A methionine in one of the target's helices sits where two helices of the binder meet, touched by side chains from both. The target is a DUF2059 domain-containing protein from Undibacterium, possibly a single domain of it, and the binder is a 75-residue minibinder.

Target sequence: MKIFLTSLSISLFLVNTPLFAETVATKPSDASIKKVFELTKTSEMLKSLEGQMEMLTKNMMQQALKGETISPEEQKILDNFREKVAVLNKENMSWEKLEPLFVEIYAKTLSQDDITGMINFYQSPAGQSFVNKMPLIMQESMGTVQKLMPTMLEKLRLANQEMLDELKAIKK

Starting binder: LFLEIFGAYLDENVSSVLDIAEAFAEKNGLSDEELQERIDNVLDTAEDGVKQLGSGNFAEDFKKASSSSSSSSSS

That methionine is target M60. All structures here are predicted, and each effect comes from comparing modelled interfaces, not from measurement. Every design makes substitutions in the parent sequence, meaning the best binder so far.

## Design 1: V17L, E22K, Q36G

In binder helix 1, V17 rests on target M60 and M61, while E22 has no steady partner. Q36 in helix 2 grazes target R157. Assessed against the target, this variant shows a predicted loss in affinity. No reliable pose emerges to explain why, although leucine may crowd the methionines. The parent sequence stays.

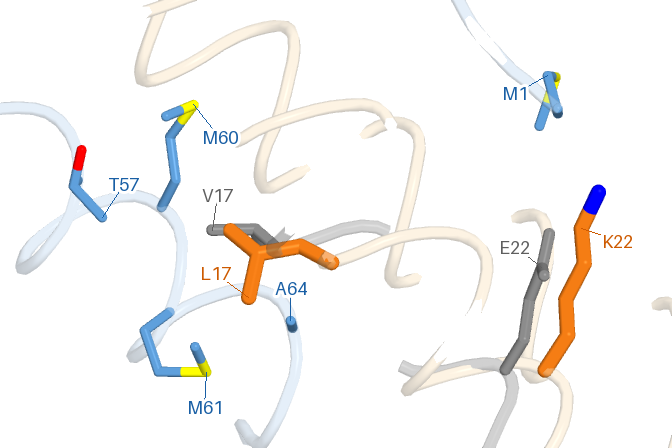
V17L and E22K laid onto the parent's pose near target M60, M61 and A64, with old side chains gray, new ones orange and target residues blue. Only one of the repeated predictions is pictured each time, with dashes for its possible hydrogen bonds; a bond that most other predictions lack is treated as absent in the text.

## Design 2: F24Y, R38Y

F24 in helix 1 lies against target L65, I70, E74 and L78, and R38 in helix 2 forms a salt bridge with target E68. Predicted binding after these substitutions is reduced, and the binder's placement becomes uncertain. Burying a hydroxyl could be costly, but the two tyrosines cannot be judged separately. Neither is kept.

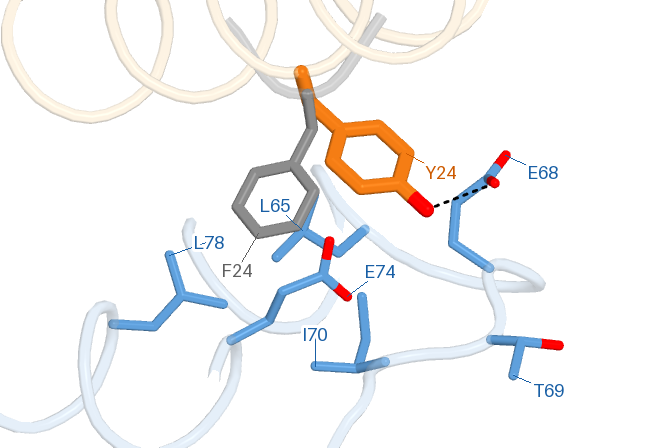
F24Y among target L65, I70, E74 and L78.

## Design 3: D11G, R38H, D61A

D11 in helix 1 brushes target I3 and L5, R38 pairs with target E68, and D61 in helix 3 hydrogen-bonds to target Q52. With these substitutions, modelled binding appears essentially unaffected. H38 hydrogen-bonds to target E68 and the A64 backbone, perhaps compensating for the salt bridge. A61 still touches target Q52, and G11 has no lasting contact. The parent sequence stands.

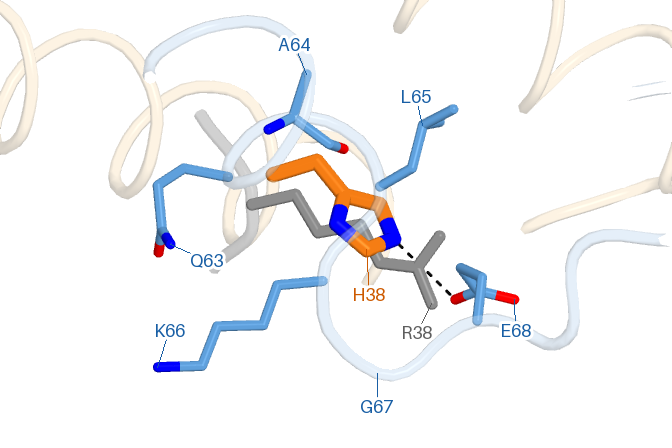
R38H beside target A64, L65 and E68.

## Design 4: F2Y, V17F, T45I

F2, at the start of helix 1, contacts target L49 and M138. V17 meets target M60 and M61, and T45 in helix 2 meets target N59, M60 and Q63. The computed outcome is a less stable complex. Without a trustworthy pose, crowding around M60 is only a guess. The substitutions are dropped.

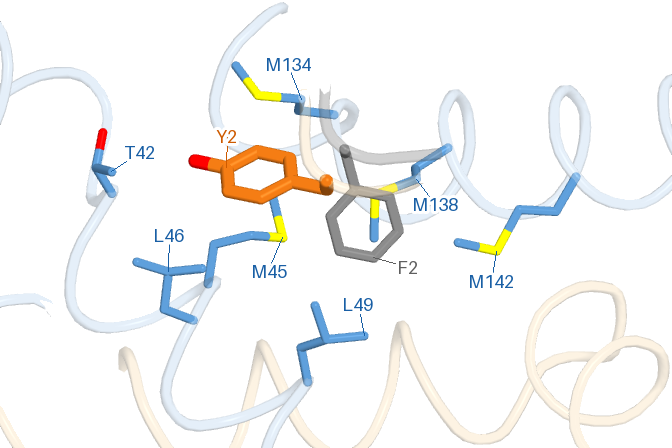
F2Y near target M45, L46, L49 and M138.

## Design 5: L43I, E47W, D61S

In helix 2, L43 touches target L153 and E47 touches target P150, while D61 bonds to target Q52. The calculations indicate that the substitutions are roughly neutral toward complex formation. I43 meets target F4, S61 hydrogen-bonds to target S48, and W47 covers target V145, Q146 and M149. Binder V50 loses Q146 and M149, so the tryptophan may merely take over existing packing. Nothing is carried forward.

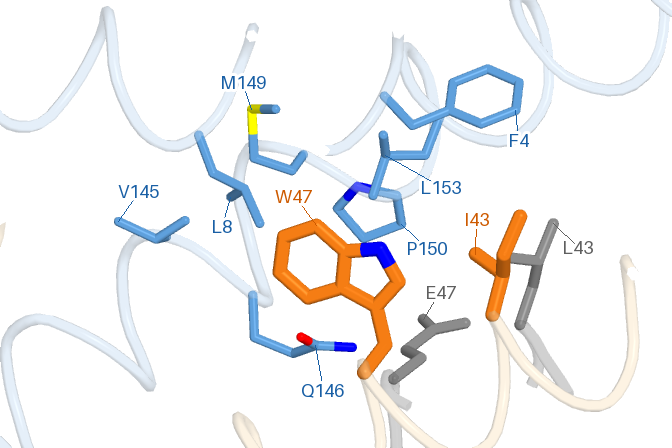
E47W and L43I with target F4, V145, Q146, M149 and L153.

## Design 6: F2L, Y9E, L30T

F2 sits on target L49 and M138, Y9 in helix 1 touches target M53, N89 and M93, and loop residue L30 skims target E68. This variant shows a predicted gain in affinity and becomes the parent sequence.

L2 settles among target T42, M45, L46 and F102, a largely nonpolar patch that may suit a branched aliphatic side chain. E9 hydrogen-bonds to target N92, and T30 to target E68. Any of the three could be responsible.

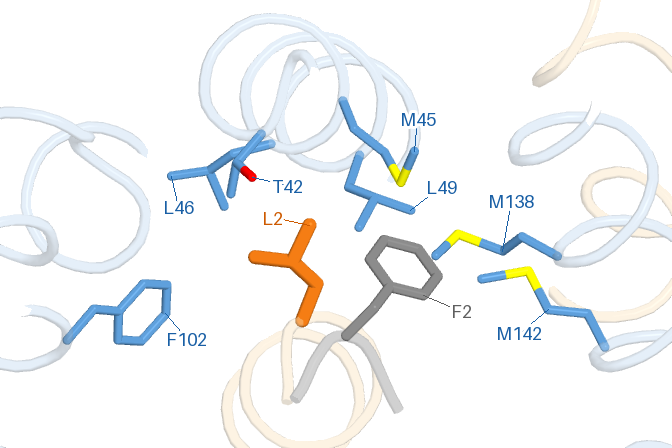
F2L among target T42, M45, L46, L49 and F102.

## Design 7: L10W, R38S, F58W

L10 in helix 1 contacts target M53, L56, M60 and M149. R38 holds target E68 and the K66 backbone, and F58 in helix 3 lies against target M45, S48, L49, P135 and M138. Predicted binding after the substitutions is greatly reduced, with no dependable pose. The tryptophans may be too large for these sites, and serine too short to reach E68. The parent sequence is retained.

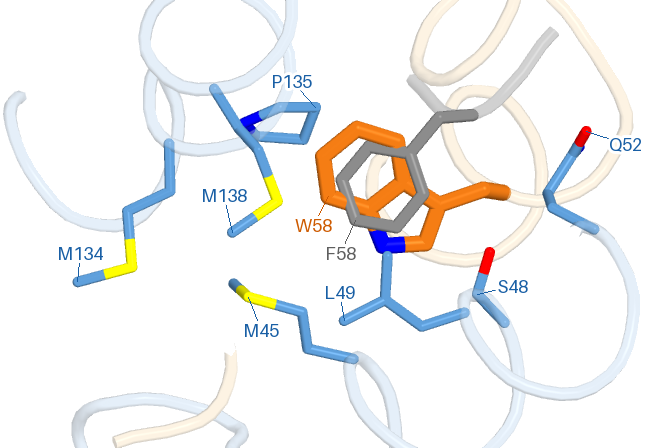
F58W near target M45, S48, L49, P135 and M138.

## Design 8: L1M, R38H

The terminal L1 touches target F102, and R38 again engages target E68 and the K66 backbone. In the presence of these substitutions, modelled binding appears enhanced, and both join the parent sequence.

Binder M1 stays on F102, H38 hydrogen-bonds to both of arginine's partners, and binder N28 gains a bond to the target T69 backbone. The salt bridge thus seems dispensable when hydrogen bonds remain. R38H also occurs in the neutral design 3, however, and cannot claim the gain alone.

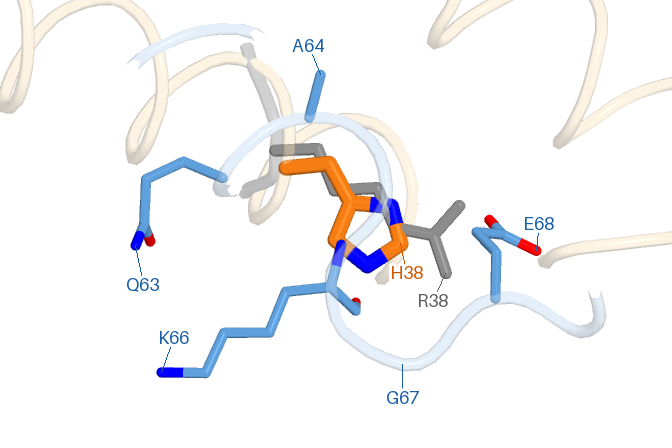
R38H beside target K66, G67 and E68.

## Design 9: L10Y, N28D, E47A

L10 rests on target M53, L56 and M60. N28, at the end of helix 1, hydrogen-bonds to target E68 and the T69 backbone, and E47 contacts target Q146 and P150. The substitutions are predicted to destabilize the complex severely and are discarded.

Y10 loses M60, A47 only grazes target L153, and D28 puts a negative charge beside E68. Replacing a hydrogen-bond donor with a repelling charge plausibly contributes.

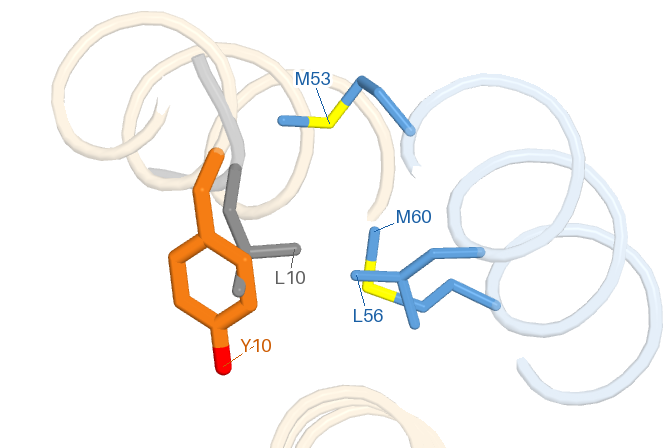
L10Y against target M53, L56 and M60.

## Design 10: I5L, N13I, G56P

In helix 1, I5 touches target L98 and F102, and N13 hydrogen-bonds to target T57 and N89. The backbone of G56 in helix 3 bonds to target Q139. The calculations indicate that these substitutions favor complex formation, making this the new parent sequence.

L5 keeps L98, P56 has no steady contact, and I13 nestles among target M53, T57, M60 and V85. These mostly hydrophobic surroundings may prefer isoleucine to an amide, though its effect is not isolated. Binder E9 loses its bond to target N92, which therefore seems inessential.

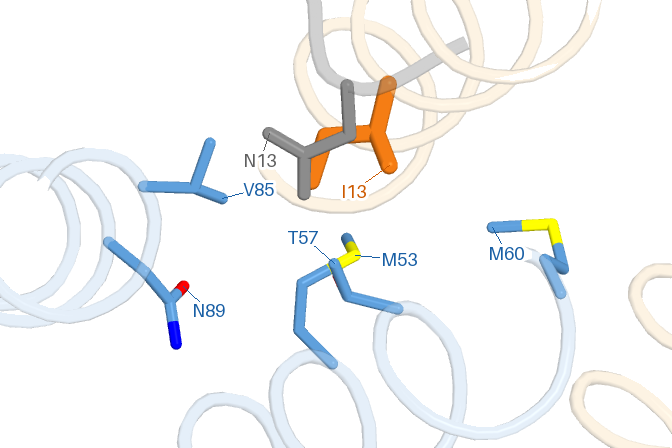
N13I among target M53, T57, M60, V85 and N89.

## Design 11: N41G, T45V, N57F

In helix 2, N41 touches target Q63, and T45 touches target N59 and M60. N57 in helix 3 lacks a regular partner. This variant shows essentially no change in predicted affinity. V45, similar in shape to threonine, keeps the same neighbors, suggesting that the hydroxyl matters little. G41 hardly reaches Q63, and F57 finds nothing to hold. The parent sequence stays.

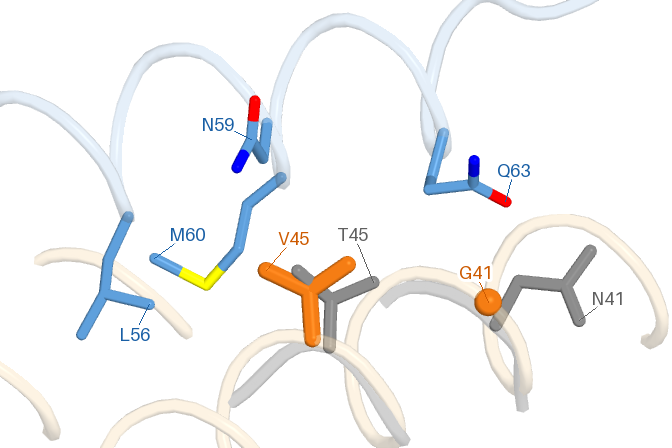
T45V and N41G near target N59, M60 and Q63, with the parent laid onto the new pose.

## Design 12: L2R, E22D, I39Y

L2 occupies the patch of target T42, M45, L46 and F102, whereas E22 and helix 2 residue I39 make no consistent contact. Predicted binding after these substitutions is reduced, so none is kept. R2 retains only L46, and the other two stay off the target. A charge in a nonpolar patch is the likeliest cause.

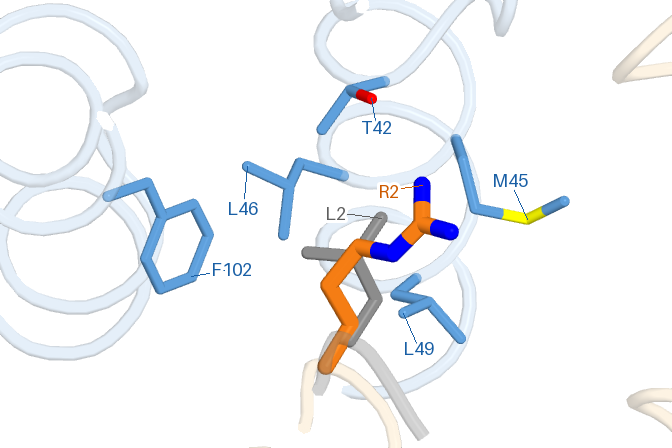
L2R near target T42, M45, L46 and F102.

## Design 13: F6L, F24L, A46I

F6 in helix 1 contacts target L49, Q52, M53 and M93. F24 spans target L65, E68, I70, E74 and L78, and A46 in helix 2 brushes target L56 and M60. With these substitutions, modelled binding appears sharply diminished.

L6 keeps only M53, and L24 scarcely reaches L65 and E68, suggesting that leucine cannot fill the space of either ring. I46 meets M60 while binder L10 loses it, so displacement may also contribute. The parent sequence stands.

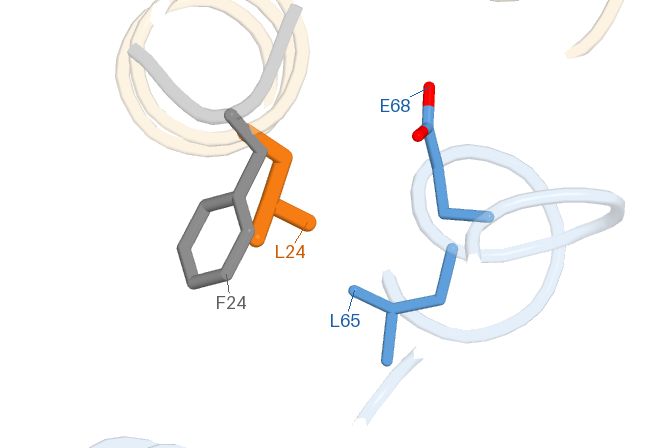
F24L beside target L65 and E68, with the parent laid onto the new pose.

## Design 14: V14W, I20Y, K27N

Along helix 1, V14 touches target M60, and I20 touches target L65, L78 and F81. K27 forms a salt bridge with target E74 and bonds to the T69 backbone. The computed outcome is a much less stable complex, and the design is set aside. No pose is secure enough to interpret, but oversized rings and the lost charge are both candidates.

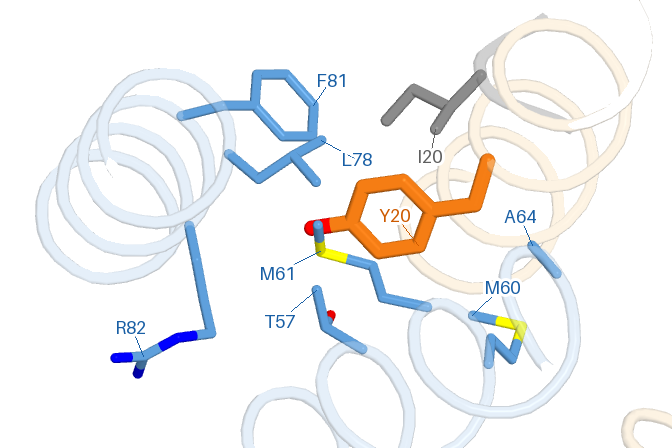
I20Y laid onto the parent's pose near target M61, L78 and F81.

## Design 15: S16T, E22K, N28D

S16 in helix 1 lightly touches target F81, E22 has no steady partner, and N28 bonds to target E68 and T69. The calculations indicate that these substitutions disfavor complex formation. The binder shifts, T16 rests on F81, and D28 again lies near the like charge of E68. The echo of design 9 supports repulsion as a cause without isolating it. The parent sequence is retained.

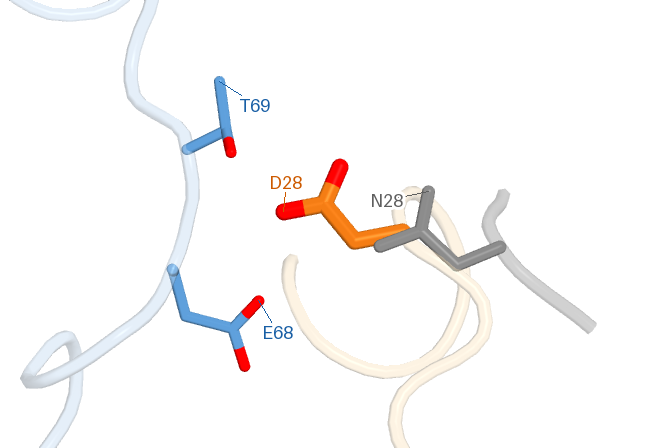
N28D beside target E68 and T69, with the parent laid onto the new pose.

## What the target asks of a binder

Design 10 is the best overall, carrying L1M, F2L, I5L, Y9E, N13I, L30T, R38H and G56P. It is predicted to bind far better than the starting binder, and its interface is modelled with confidence.

Final binder: MLLELFGAELDEIVSSVLDIAEAFAEKNGTSDEELQEHIDNVLDTAEDGVKQLGSPNFAEDFKKASSSSSSSSSS

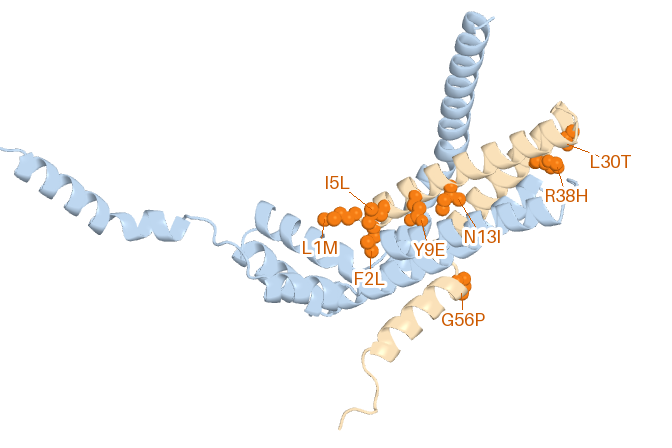
The final complex, with the target pale blue, the binder pale orange and side chains that differ from the start as orange spheres.

Since substitutions come in groups, the preference at any single position is an inference. The predictions favor a hydrophobic face along binder helix 1. Leucine at position 2 fits against target M45, L46 and F102, aliphatic residues at 10, 13, 14 and 17 line target M60, and isoleucine at 20 meets target L65, L78 and F81. Phenylalanine suits the broader sites at binder positions 6 and 24.

Around the acidic target residues E68 and E74, the predictions favor lysine at binder position 27 and hydrogen-bond donors at 28, 30 and 38. They disfavor designs with aspartate at 28, arginine at 2, smaller side chains at 6 and 24, or bulky aromatics at 10, 14, 17 and 20.